Substitutions in a minibinder against an IPExxxVDY family protein

The target is a bacterial IPExxxVDY family protein.

Target sequence: MELDYIANINGHDENLVRLYNFNKAEAIKFRNLLKETIIEKRQKLDLSEVDFIEPRNCNLIFGLFKSDEGILTKDNETFFCILTLSGFETMLKLIAPFCEKETRSYQYLYDIDNPTDLLFCPSATSYEE

Starting binder, the first parent: MIIVMLVMKDKESLKKPTLQKKYAKEIKKELEEYGIKDYLNVAFELVNGKLILRDIYSEKLNKEEIKKLLEKIVKKIQ

The two are predicted to dock like this:
């Protein structure tokens, strides 16, 4: 499973943080890790500490908050995905299909009016033009 | 629970996240208004601005009825 950040994907200041290039087994590991850390232990999840996740150009940290903020950053290097408990419970439900079968489908892991989206995409598709 | 997913066969689709999320939300809303209560997972591809149904998964719902409903929904929102 790889992690990257793509700025200005369409010339309209829309950005993308991706979790990509993974199989069903890695989707299951990620789901279990997210559930155990955020939902059960109420702790932040720093993906730089996860052995099956390879950061390419950024780091991502998941954290609980009182409101659904989405992806935040001060430096475009470290990103924080800040959601409520309910927001993360919804994220787990959106991940579930990728744990059931191998697929070429993809999903945005939250629906927040934020210029940066979080994409969950099994394919290793190049984003270069 | 209704899950609307996207299929990546066209990398241009990844450049339109706002449009894709808009359509996914509208499809989910129409399915909820129709009264779908059971698990339903549907996958769409956005090809040249058009929504193409690629997959339907449900354990309890009739796939042919859902396919016909989705065709009506796509015509309504596009």
């Amino acid at each position: 499973m790889e992690l990257d950040y793509i700025a200005n994907i369409n010339g309209h200041d829309e950005n993308l943080v991706r979790l990509y290039n993974f199989n069903k087994a890695e989707a299951i590991k990620f789901r279990n890790l997210l559930k155990e850390t955020i939902i059960e232990k109420r702790q932040k999840l720093d993906l730089s500490e996860v052995d099956f996740i390879e950061p390419r150009n950024c780091n991502l940290i998941f954290g609980l908050f009182k409101s659904d903020e989405g992806i935040l950053t001060k430096d475009n290097e470290t990103f924080f995905c800040i959601l409520t408990l309910s927001g993360f419970e919804t994220m787990l439900k959106l991940i579930a299909p990728f744990c059931e079968k191998e697929t070429r489908s993809y999903q945005y892991l939250y629906d927040i009016d934020n210029p940066t989206d979080l994409l969950f995409c099994p394919s290793a598709t190049s984003y270069e033009e | 629970m209704i899950i609307v997913m996207l299929v990546m066969k066209d990398k241009e689709s990844l450049k339109k996240p706002t449009l894709q999320k808009k359509y996914a939300k509208e499809i989910k809303k129409e399915l909820e208004e129709y009264g779908i209560k059971d698990y339903l997972n549907v996958a769409f591809e956005l090809v040249n601005g058009k929504l193409i149904l690629r997959d339907i998964y449900s354990e309890k719902l009739n796939k042919e009825e859902i396919k016909k409903l989705l065709e009506k929904i796509v015509k309504k929102i596009q």

Every structure and effect on binding described here comes from computation rather than experiment.

1. We begin with Met8Ile in the binder, and predicted binding is reduced. In the parent, Met8 sits in a loop and rests against target Tyr106 and Cys121. With isoleucine the binder cannot be placed reliably, so we have no new contacts to compare. A shorter, branched side chain may fit this spot less well than flexible methionine. We keep Met8.

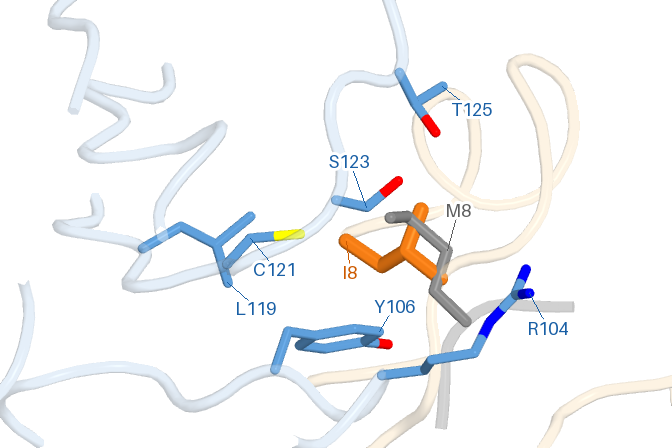
Met8Ile near target Tyr106 and Cys121, with the old side chain in gray, the new one in orange and target residues in blue. Dashes in these pictures mark polar contacts in a single prediction; only those that persist from model to model count as bonds in the text.

2. Pro17Leu is predicted to be helpful. In the binder's first helix, proline lies against target Ile9 and Tyr108, whereas leucine meets Tyr106. Elsewhere, binder Met8 gains a backbone hydrogen bond with target Arg104 and binder Met1 reaches target Leu94, while binder Leu6 and Gln20 lose contacts with target Tyr108. Leucine may suit the helix better and let the interface settle differently. This design becomes the parent.

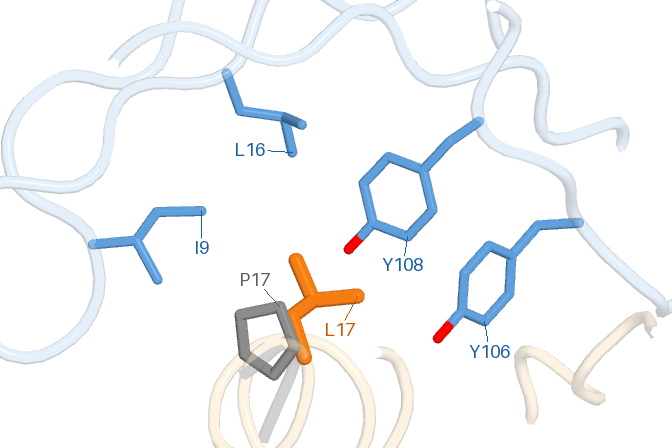
Pro17Leu, with the old binder overlaid on the new pose, beside target Ile9, Leu16, Tyr106 and Tyr108.

3. With Met8Leu, the design is predicted to bind worse. Leucine preserves the backbone hydrogen bond with target Arg104 and the packing against Tyr106 and Cys121, but it no longer touches target Ser123. Being hydrophobic is apparently not enough in this loop, and methionine's longer reach may matter. The parent stays.

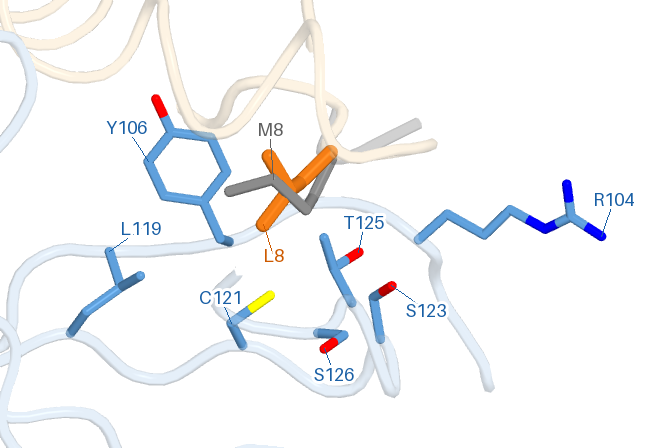
Met8Leu among target Arg104, Tyr106, Cys121 and Ser123.

4. Next is Gln20Ile, and predicted binding is sharply reduced. From the first helix, binder Gln20 both leans on target Tyr106 and forms a hydrogen bond with it. An isoleucine side chain cannot make that bond, which is a plausible cause, although this design yields no dependable structure in which to check. Gln20 is retained.

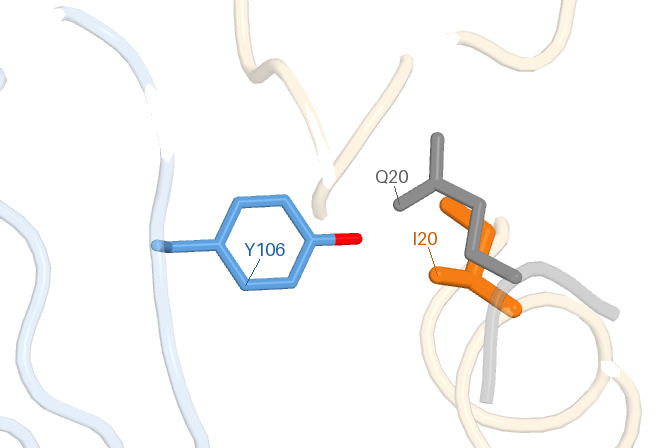
Gln20Ile beside target Tyr106.

5. Asp10Glu is predicted to be harmful. The binder's loop aspartate only grazes target Thr125 and Tyr127, and glutamate, with the same charge and one more carbon, only grazes Ser123. Binder Met8 even picks up a contact with target Thr125. These contacts do not explain the loss, and we stay with aspartate.

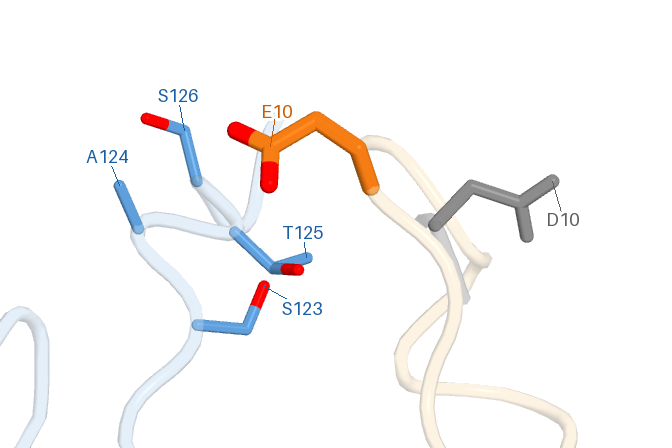
Asp10Glu near target Ser123, Ala124, Thr125 and Ser126.

6. The Lys15Pro design is predicted to bind worse. Binder Lys15, in the first helix, hydrogen-bonds through its backbone to target Asn10 and also packs against it. Proline keeps the bond but gives up the packing. That lost contact may be the cost, perhaps along with the constraint proline puts on a helix. The substitution is dropped.

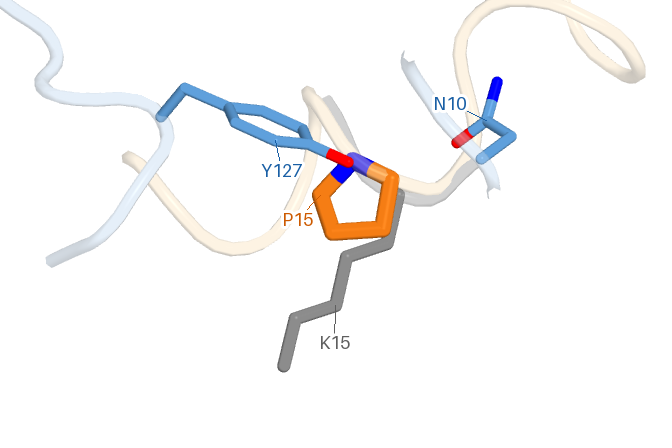
Lys15Pro with target Asn10 and Tyr127.

7. Thr18Asn leaves predicted binding essentially unchanged. Threonine at this position in the binder's helix makes a hydrogen bond to target Glu14, and asparagine makes one too. Either small polar side chain seems able to serve the acidic partner. With nothing gained, the parent keeps Thr18.

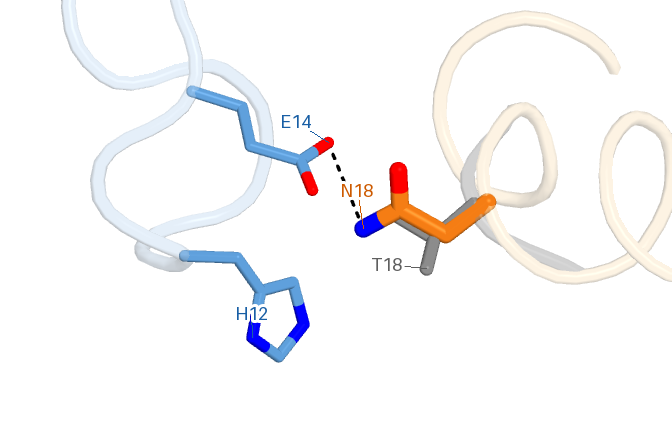
Thr18Asn next to target His12 and Glu14.

8. With Lys15Tyr, predicted binding is reduced. The backbone hydrogen bond to target Asn10 survives, but the tyrosine packs against target Tyr127 instead of Asn10. Proline lost the same packing, which suggests that lysine's fit against Asn10 is worth more than the new aromatic contact. Binder Lys15 stays.

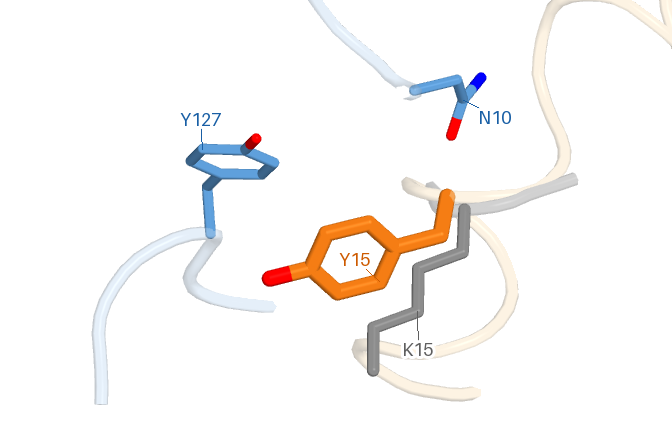
Lys15Tyr with target Asn10 and Tyr127.

9. Met1Trp is predicted to be harmless, though it brings no benefit. At the start of the binder's first strand, methionine lies on Lys93 and Leu94 of a target helix, while tryptophan finds no lasting contact with the target. We can infer that this terminal packing contributes little. The parent is unchanged.

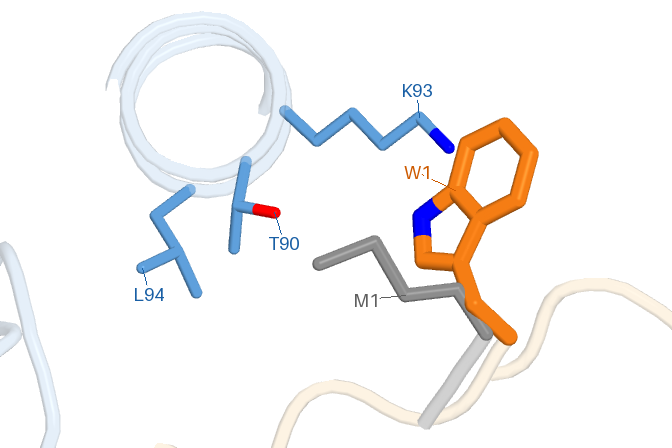
Met1Trp near target Thr90, Lys93 and Leu94.

10. Now Lys9Ser: predicted binding is improved. Both residues, in the binder's loop, merely brush target Arg104, so the contacts offer no clear explanation. Removing a positive charge near an arginine could ease repulsion, or serine could suit the loop's shape, but both ideas are conjecture. Ser9 joins Leu17 in the new parent.

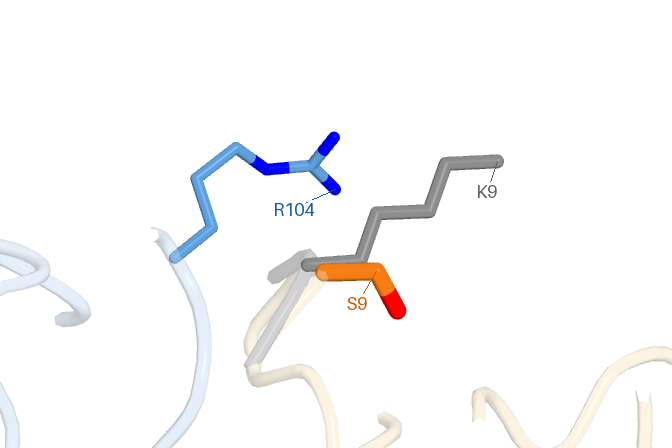
Lys9Ser beside target Arg104.

11. The Leu14Phe design is predicted to bind better. Leucine, in the binder's first helix, touches target Thr125 and Tyr127 and makes a backbone hydrogen bond to Asn10. Phenylalanine instead lies against target Ile6, Ile9, Tyr127 and Glu129. Nearby, binder Ser9 and Asp10 gain backbone hydrogen bonds to target Thr125 and Ser126, respectively, though binder Met8 lets go of target Ser123. The larger ring appears to bridge hydrophobic side chains from both ends of the target chain. We carry Phe14 forward.

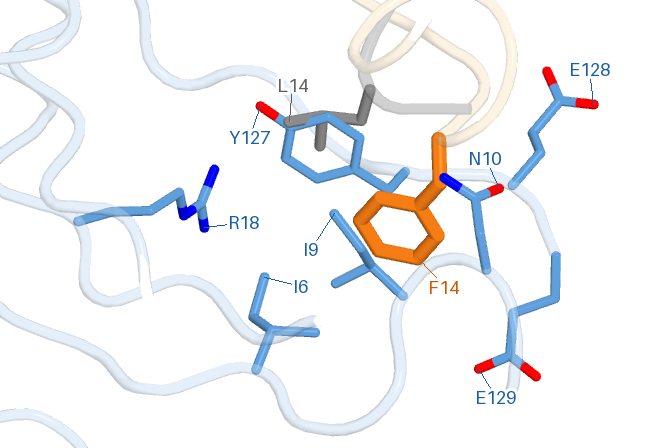
Leu14Phe among target Ile6, Ile9, Tyr127 and Glu129.

12. Met5Asn is predicted to be very harmful. From the binder's first strand, methionine covers target Pro97, Phe98 and Ser105. Asparagine leaves that patch and hydrogen-bonds to target Gln107 and the backbone of Tyr106, while binder Val4 loses its own backbone bond to target Gln107. The new polar contacts seem a poor exchange for covering a largely hydrophobic surface. We keep Met5.

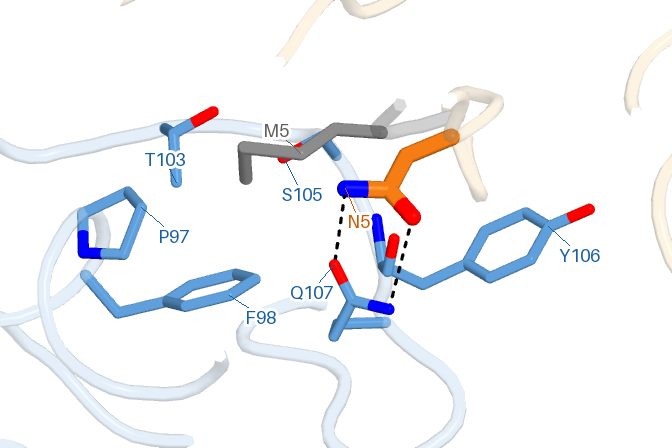
Met5Asn with target Pro97, Phe98, Ser105, Tyr106 and Gln107.

13. With Phe14Lys, the design is predicted to bind far worse. Lysine still touches target Ile9 and makes a backbone hydrogen bond with Glu128, but the ring's contacts with target Ile6, Tyr127 and Glu129 are gone. A slender, charged side chain probably cannot replace a broad nonpolar face here. Phe14 remains in the parent.

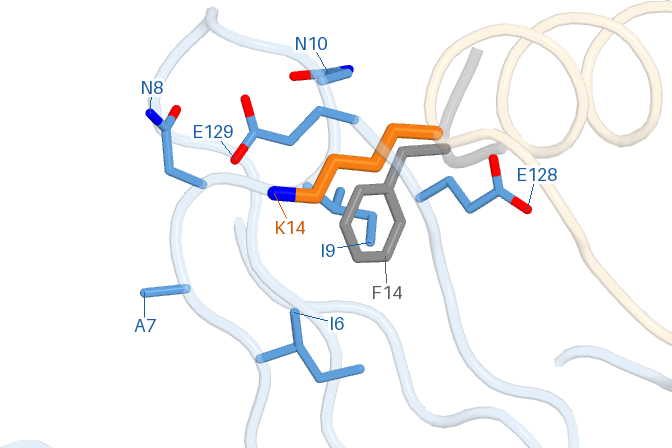
Phe14Lys near target Ile6, Ile9, Glu128 and Glu129.

14. For Lys21Arg, predicted binding is about the same. Lysine in the binder's helix lies against target Tyr108 and forms a salt bridge with Asp117. Arginine does both and adds a bridge to target Asp111, while binder Lys11 loses its packing against target Glu128. An extra salt bridge need not bring a net gain, and either positive residue seems adequate. Lys21 stays.

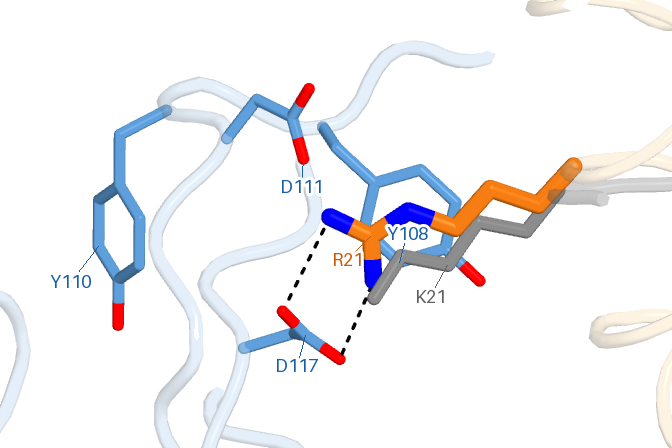
Lys21Arg with target Tyr108, Asp111 and Asp117.

15. Lys11Asp reduces predicted binding. Lysine, early in the binder's helix, rests on target Glu128 and forms a salt bridge with it. Aspartate touches target Thr125 and puts a negative charge close to that glutamate. Backbone hydrogen bonds from binder Ser9, Asp10 and Glu12 to target Thr125 or Ser126 also disappear. Turning attraction into repulsion is the likely cause, and we retain lysine.

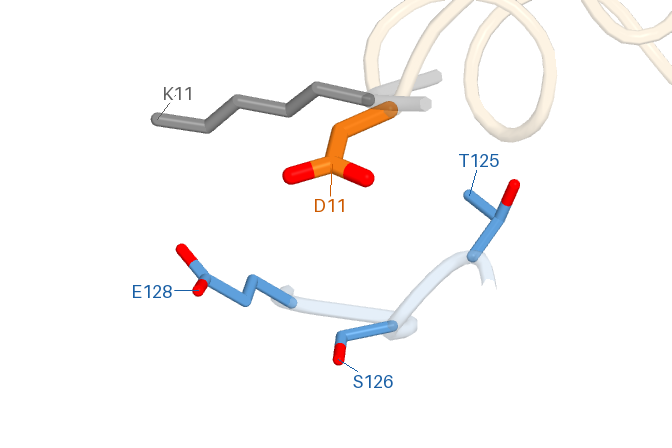
Lys11Asp near target Thr125, Ser126 and Glu128.

16. Met8Leu returns, now in the parent carrying Ser9 and Phe14, and is again predicted to be harmful. Leucine holds on to target Arg104, Tyr106 and Cys121 but misses Thr125, and binder Ser9 and Asp10 lose their backbone bonds to the target. In both backgrounds leucine drops a contact with the same target loop, which supports the idea that reach matters. Met8 is kept.

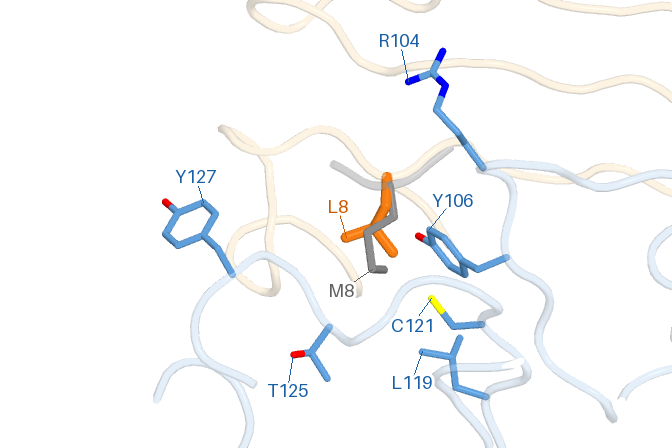
Met8Leu among target Arg104, Tyr106, Cys121 and Thr125.

17. With Asp10Leu, predicted binding is greatly reduced. In this parent, binder Asp10 shares a backbone hydrogen bond with target Ser126, whereas leucine makes no persistent contact. Binder Ser9 loses its bond to target Thr125, and binder Lys11 loses its packing and salt bridge with target Glu128. Since glutamate also fares worse, charge alone is an unlikely explanation, and aspartate's short polar side chain may help shape the turn into the helix. Asp10 stays.

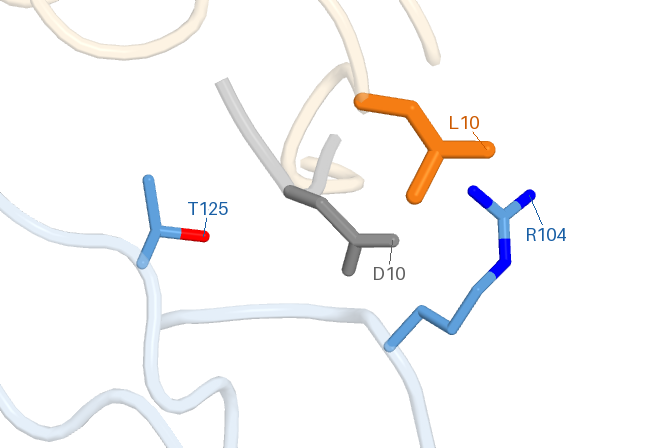
Asp10Leu near target Arg104 and Thr125.

18. The Leu6Met design is predicted to bind better. In the binder's first strand, both residues pair with the backbone of target Tyr106 and pack against it. The differences lie elsewhere: binder Met5, Met8 and Phe14 gain contacts with target Gln107, Ser123 and Arg18, respectively. Meanwhile binder Ser9 and Asp10 lose their backbone bonds to the target, so those bonds appear dispensable. Flexible methionine may let its neighbors settle more closely, though its own contacts do not show why. This design becomes the parent.

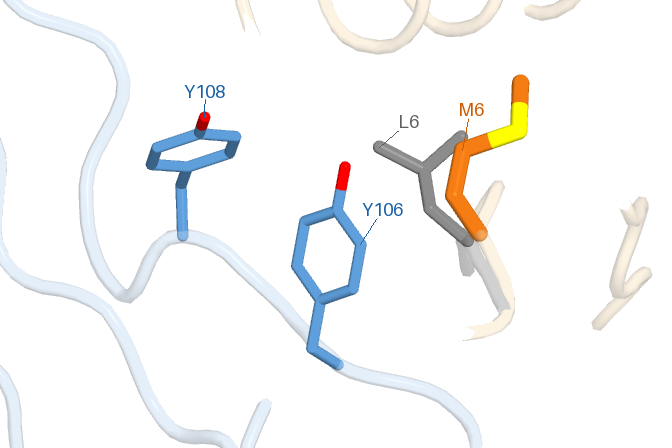
Leu6Met beside target Tyr106 and Tyr108.

19. Val7Lys is predicted to be neutral. Valine and lysine at this binder strand position both lie against target Arg104. Binder Ser9 and Asp10 regain their backbone bonds, and Asp10 adds a salt bridge with target Arg104, but binder Met5 loses target Gln107 and binder Phe14 loses target Arg18 and Thr125. The gains and losses may simply cancel. We keep Val7.

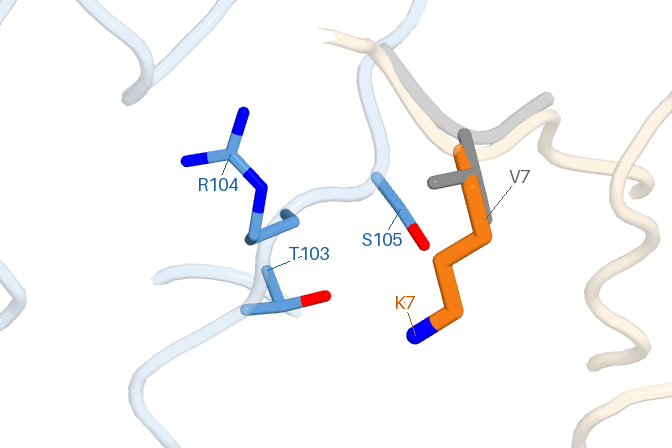
Val7Lys with target Thr103, Arg104 and Ser105.

The best design in this series carries Leu6Met+Lys9Ser+Leu14Phe+Pro17Leu. It is predicted to bind far better than the starting binder, and its interface is modelled with confidence.

Final binder: MIIVMMVMSDKESFKKLTLQKKYAKEIKKELEEYGIKDYLNVAFELVNGKLILRDIYSEKLNKEEIKKLLEKIVKKIQ

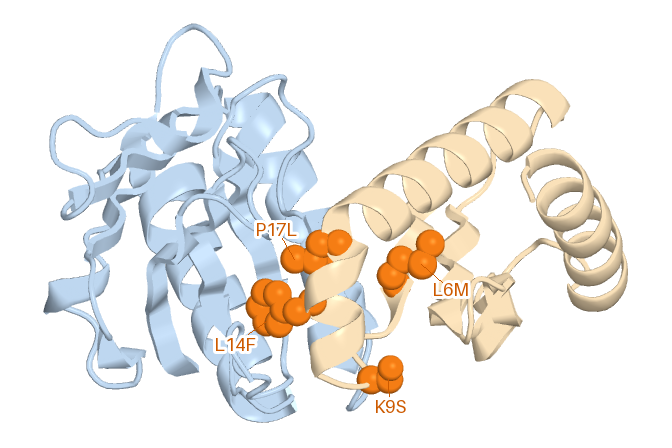
The whole final complex, with the target in pale blue, the binder in pale orange and side chains that differ from the start as orange spheres.

So what does this target want from a binder? The predictions favor a strand and adjoining loop whose backbone hydrogen-bonds to target Arg104, Tyr106 and Gln107, and whose side chains include several long, flexible hydrophobic ones. Binder Met5 covers target Pro97 and Phe98, binder Met6 rests on target Tyr106, and binder Met8 extends from target Tyr106 and Cys121 to Ser123 and Thr125. Short polar residues, serine and aspartate, are favored at binder positions 9 and 10.

Along the binder's helix, the predictions favor an aromatic ring at 14, facing target Ile6 and Tyr127, with leucine at 17 and a hydrogen-bonding glutamine at 20, both on target Tyr106. Around these, binder Lys11 faces target Glu128 or Glu129, and binder Lys15 sits by target Asn10. Threonine or asparagine at binder position 18 serves target Glu14, and lysine or arginine at 21 serves target Asp117.

What the predictions disfavor in the binder is trading the hydrophobic residue at 5 or 14 for a polar or charged one, placing a branched side chain at 8, and removing the hydrogen bond at 20. They also argue against a larger residue at 10, a negative charge at 11, and proline or tyrosine at 15.